Student: What stands out most at this site is a phenylalanine on one of the target's helices. The target is a CN hydrolase domain-containing protein from Pentapetalae, possibly just one domain of it: MAGAHSVRVAVAQMTSINDLAANFATCSRLVKEAASAGAKLLCFPENFSYVGDKDADNIKIAEPLDGPIMQGYCSLARESSMWLSLGGFQEKGSDDARLCNTHVLLDDAGNIRSTYRKIHL

The starting binder is a nanobody, numbered sequentially along its chain: EVQLVESGGGLVQAGGSLGLSCSASGLTISKHFVGWYRQAPGKQREFVARILFEDFAVYADTVKGRFTISRDNAKNTVYLQMNSLKPEDTAVYYCSSLRTAKDDYWGQGTLVTVSS

A model of the two together, with the target as the first chain:
Amino acid sequence: MAGAHSVRVAVAQMTSINDLAANFATCSRLVKEAASAGAKLLCFPENFSYVGDKDADNIKIAEPLDGPIMQGYCSLARESSMWLSLGGFQEKGSDDARLCNTHVLLDDAGNIRSTYRKIHL
Amino acid sequence: EVQLVESGGGLVQAGGSLGLSCSASGLTISKHFVGWYRQAPGKQREFVARILFEDFAVYADTVKGRFTISRDNAKNTVYLQMNSLKPEDTAVYYCSSLRTAKDDYWGQGTLVTVSS
């Protein structure tokens, strides 16, 4: 029973597509909706920013965590005063042929507070 | 055929200002991440500024507060206003457009030279 806790958390339901700009627009709308509903944290799913038709597409659009795609999500967090859990960002790996699947937590000032890079087995 | 054509480059004194334009054809800029990169001689191409959605713009730390990216969707044109220019801003500036892995387009570049 969710009784005495005052933590407002929302979970984004979205279907990401092979279109970076459209996915960002969807995420922006969901952030605004969550903020209007009084949420303090919004959780996005895996591949929230892009889903390529094939794995090579994901590698090709991958950026480092200080790149412009992540800067955009940092700006969303700051402008909405919302913590964002980004379920799996397509982070550029140690060489151009590799991709990290990276969970990123953004605070409500737009700072990266933690990251978790998922590894192979 | 997609084309991105930059204009407005030239020679300017340090502390001065310069405006760049990028005219797009064969794509609709409001549906793309659109922006600017630059490459100085002997260096890697680096990010300058990008519009992600409506008024969301992101900037490289080296240009924040001095450069402003904007666009005119009716003219299908992206702009970069560069103020307080420094010699280290000297580079070829490239317009870029990104939507999908297959829709990653670049202009031919326009040279900006900032003299001391």

Tutor: That phenylalanine is the target's F24, and the binder surrounds it with F33 from CDR1 and L52, F53 and F56 from CDR2. CDR3 reaches a more polar patch that includes the target's N18, D19, Y50 and K60. The structures and binding effects here all come from computation, not measurement, and may be mistaken. Each design is compared with the parent, the best design so far.

Student: What does H32I do in the binder's CDR1?

Tutor: It is predicted to weaken binding. H32 only grazes the target's A21, and with isoleucine there is no reliable model of the complex. So faint a contact does not explain the loss, and the histidine stays.

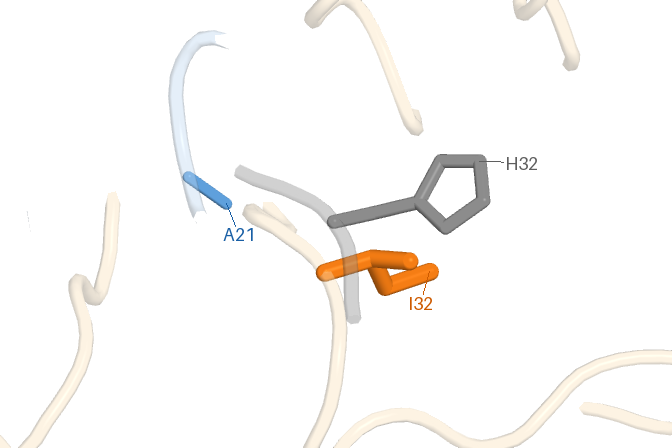
H32I near the target's A21, with the old side chain gray, the new one orange and target residues blue. In every panel, a dashed line is a polar contact in that particular model; the text follows the consensus of the predictions, so the two can differ.

Student: And A101I, in CDR3?

Tutor: Predicted binding is greatly reduced. A101 lies against the target's D57 and K60, and its backbone hydrogen-bonds to Y50 and K60. The isoleucine design has no dependable placement. A bulky, branched side chain probably keeps the backbone from approaching closely enough for those bonds.

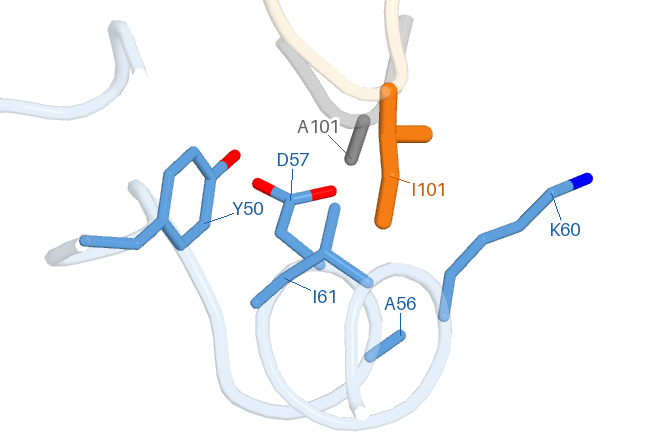
A101I with the target's Y50, D57 and K60.

Student: How does F33V fare?

Tutor: It scores below the parent. The binder's F33 spreads its ring across the target's L20, A21 and F24, a hydrophobic stretch of helix. With valine the binding arrangement becomes uncertain, perhaps because the short side chain cannot cover that surface.

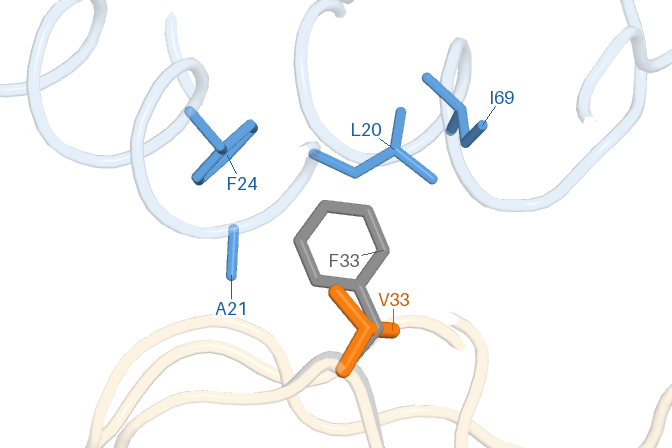
F33V laid onto the parent's pose, with the target's L20, A21 and F24.

Student: What about L52P in CDR2?

Tutor: That swap is predicted to destabilize the complex. L52 rests on the target's F24 and G72, where glycine's lack of a side chain leaves room for a neighbor. The proline design yields no trustworthy pose. Proline has less reach and constrains the backbone, and either could matter.

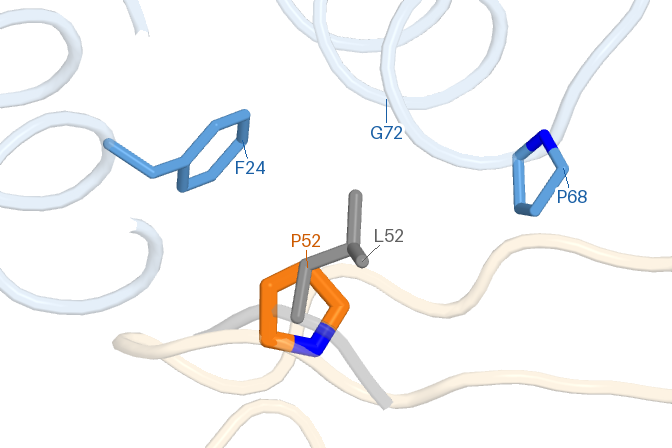
L52P with the target's F24, P68 and G72.

Student: What happens with R99L in CDR3?

Tutor: It is predicted to diminish binding sharply. R99 lies along the target's D19 and forms a salt bridge with it, while its backbone hydrogen-bonds to the backbone of L20. Leucine cannot pair with a charge, which is a plausible cause, though this design's pose is too uncertain to show which contacts survive.

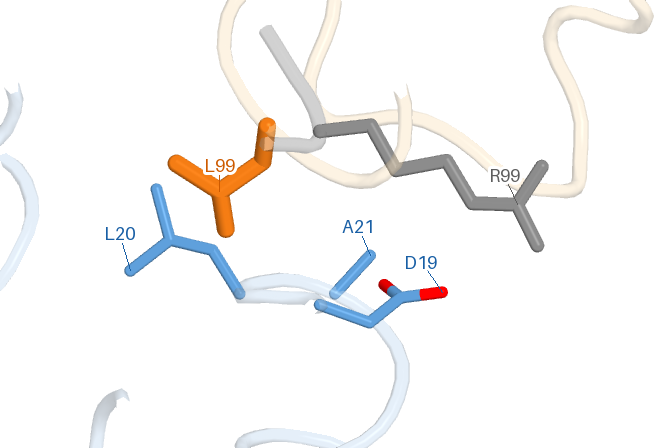
R99L laid onto the parent's pose, with the target's D19, L20 and A21.

Student: Back at the binder's position 33, what does F33Y do?

Tutor: Predicted binding is reduced, and no convincing pose emerges. Tyrosine keeps the ring but adds a hydroxyl, which may lack room or a polar partner near the target's L20, A21 and F24. Taken with the valine result, this suggests a close fit for phenylalanine.

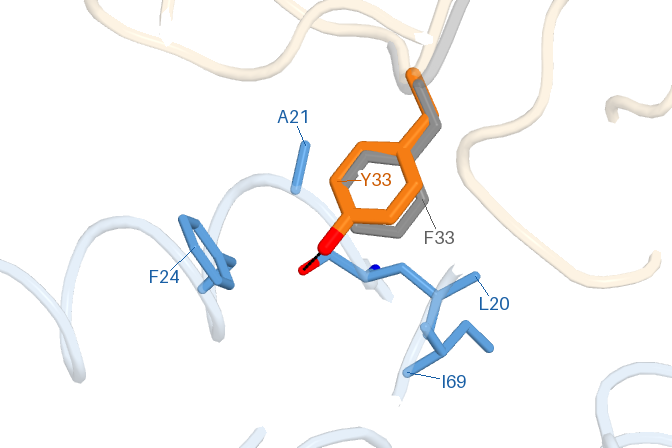
F33Y with the target's L20, A21, F24 and I69.

Student: And T100S in CDR3?

Tutor: It is predicted to strengthen binding greatly. T100 touches the target's N18, whereas serine touches both N18 and Y50. Serine keeps the hydroxyl and drops a methyl group, which may let the loop settle closer to this polar surface. This design becomes the parent.

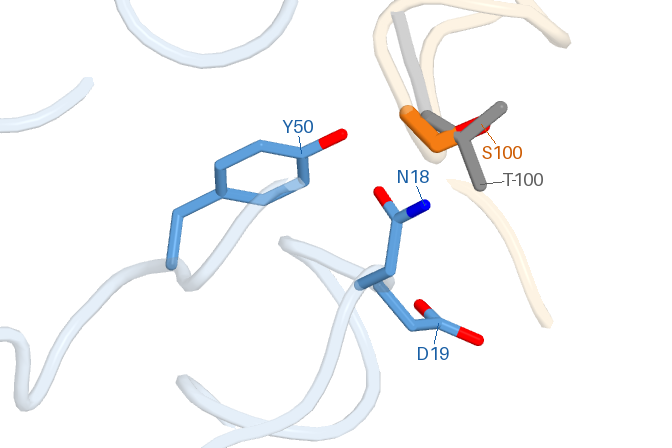
T100S with the target's N18, D19 and Y50.

Student: How does F56V in CDR2 compare?

Tutor: It scores above the parent and is carried forward. F56 contacts the target's F24, L76 and E79, and valine keeps only F24. Meanwhile the binder's V58 gains a contact with the target's P68. Removing the large ring may let CDR2 sit more comfortably, so a side chain that touches more is not necessarily preferred.

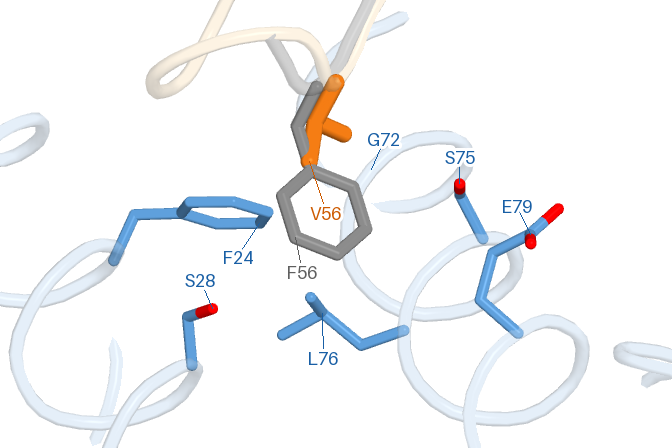
F56V with the target's F24, S75, L76 and E79.

Student: What comes of T28D in CDR1?

Tutor: Predicted binding is essentially unchanged. Neither threonine nor aspartate makes lasting contact with the target, so the new negative charge presumably has little to attract or repel. The parent keeps T28.

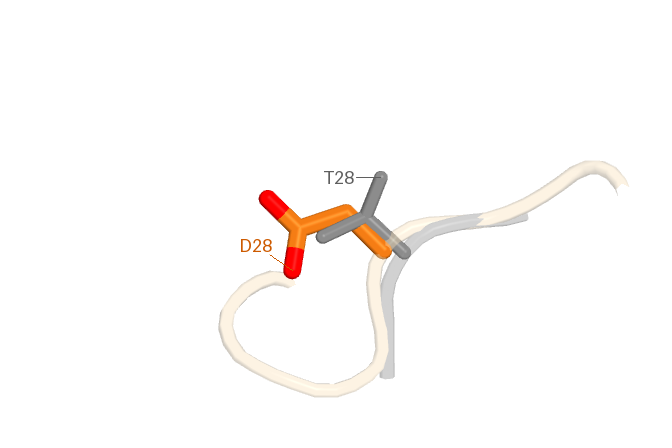
T28D, with no target residue close enough to be drawn.

Student: And L52G in the binder?

Tutor: That is predicted to destabilize the complex severely. Leucine's contacts with the target's F24 and G72 disappear, and glycine makes no consistent contact in their place. It likely leaves a gap in the hydrophobic interface and may also loosen CDR2.

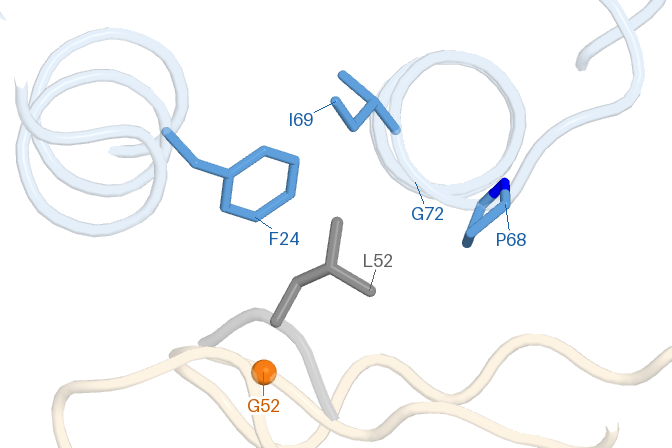
L52G with the target's F24, P68, I69 and G72.

Student: What does H32Y do in CDR1?

Tutor: It is predicted to boost binding. Tyrosine just brushes the target's A21, as histidine does, so the contacts do not account for the gain. The larger ring might support the shape of the binder's own loop. Y32 joins S100 and V56 in the parent.

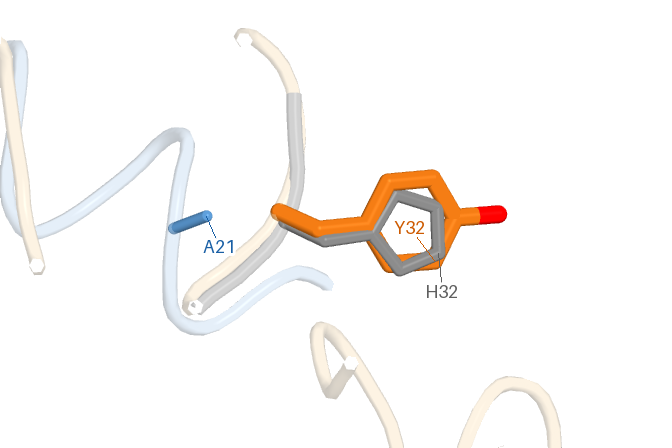
H32Y near the target's A21.

Student: From there, how does Y32I fare?

Tutor: It scores far below the parent. Isoleucine still skims the target's A21, but in CDR2, L52 loses its contact with the target's G72 and V56 loses F24. Position 32 thus seems to influence how other binder residues sit. Isoleucine has now trailed both histidine and tyrosine, which points to a preference for a flat ring.

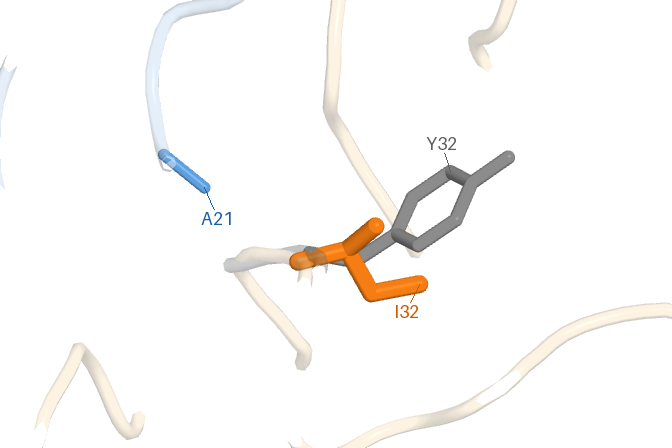
Y32I near the target's A21.

Student: What about R99M in CDR3?

Tutor: Predicted binding falls steeply. Methionine still lies against the target's D19 and keeps the backbone hydrogen bond to L20, but the salt bridge is gone. Since leucine also does badly here, the likeliest reading is that arginine's positive charge matters and an uncharged chain cannot stand in for it.

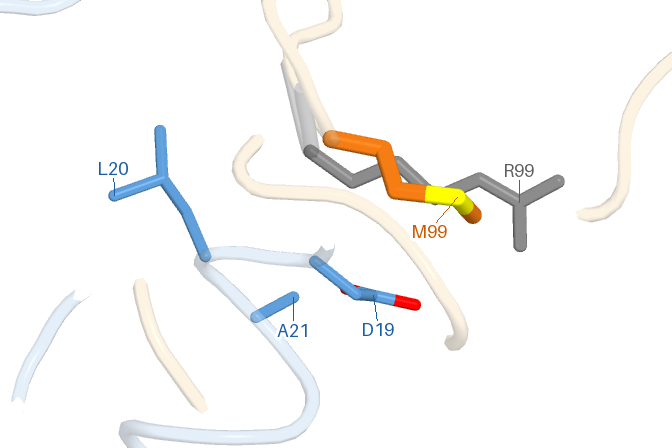
R99M with the target's D19, L20 and A21.

Student: And S100T, next to it?

Tutor: It is predicted to weaken binding greatly. Threonine retains the contact with the target's N18 and loses the one with Y50. This mirrors T100S, now with V56 and Y32 present, and supports the idea that the extra methyl gets in the way. Serine stays.

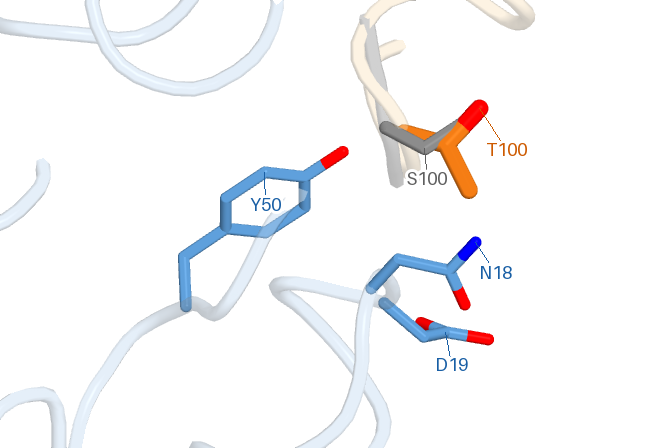
S100T with the target's N18, D19 and Y50.

Student: What does Y32E do to the binder?

Tutor: It is predicted to diminish binding heavily. Tyrosine's light touch on the target's A21 gives way to a complex that cannot be modelled with confidence. Glutamate lacks a ring, as isoleucine does, and its charge may be unwelcome beside a nonpolar patch, but the contacts do not settle the cause.

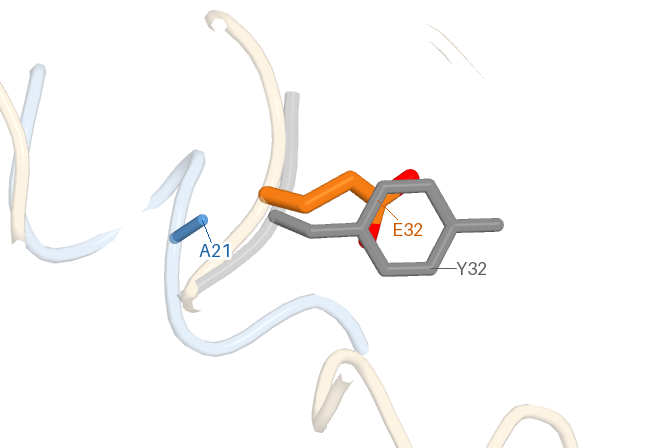
Y32E near the target's A21.

Student: How does L52I in CDR2 compare?

Tutor: It scores below the parent. Isoleucine meets the target's F24 and G72 just as leucine does, yet the binder's V56 loses its contact with F24. The two side chains are the same size, so branching closer to the backbone may be enough to shift the loop. Leucine stays.

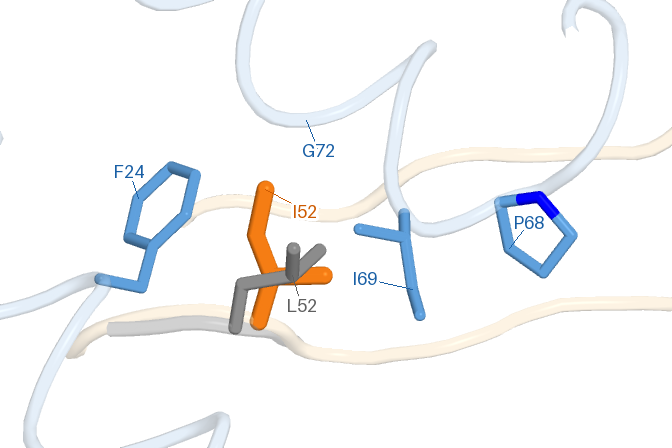
L52I with the target's F24, P68, I69 and G72.

Student: Which design is best overall?

Tutor: The one carrying H32Y, F56V and T100S. It scores far above the starting nanobody, and its interface is predicted with confidence. Its sequence is: EVQLVESGGGLVQAGGSLGLSCSASGLTISKYFVGWYRQAPGKQREFVARILFEDVAVYADTVKGRFTISRDNAKNTVYLQMNSLKPEDTAVYYCSSLRSAKDDYWGQGTLVTVSS

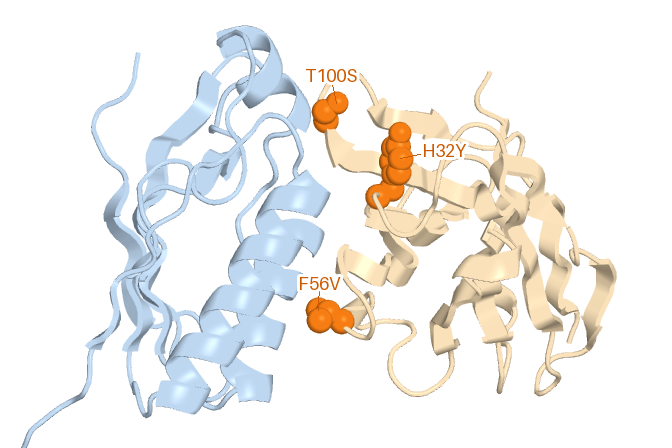
The whole final complex, with the target pale blue, the binder pale orange and the side chains that differ from the start as orange spheres.

Student: So what does this target want from a binder?

Tutor: Around the target's F24, the predictions favor closely fitted hydrophobic side chains: phenylalanine at binder position 33, leucine at 52, and valine over phenylalanine at 56. The binder's F53 and L98 add to that packing, F47 and V58 meet the target's P68, and R50 forms a salt bridge with its E63, though no swap tests these.

In CDR3, the predictions favor arginine at 99 to pair with the target's D19, serine at 100 against N18 and Y50, and a small alanine at 101, where the backbone bonds to Y50 and K60. At binder position 32 they favor a ring, tyrosine above histidine, despite its minimal contact with the target. Position 28 appears indifferent between threonine and aspartate.

They argue against uncharged replacements at 99, added bulk at 100 or 101, isoleucine or glutamate at 32, and valine or tyrosine at 33. At 52, glycine, proline and even the closely related isoleucine are all predicted to weaken binding.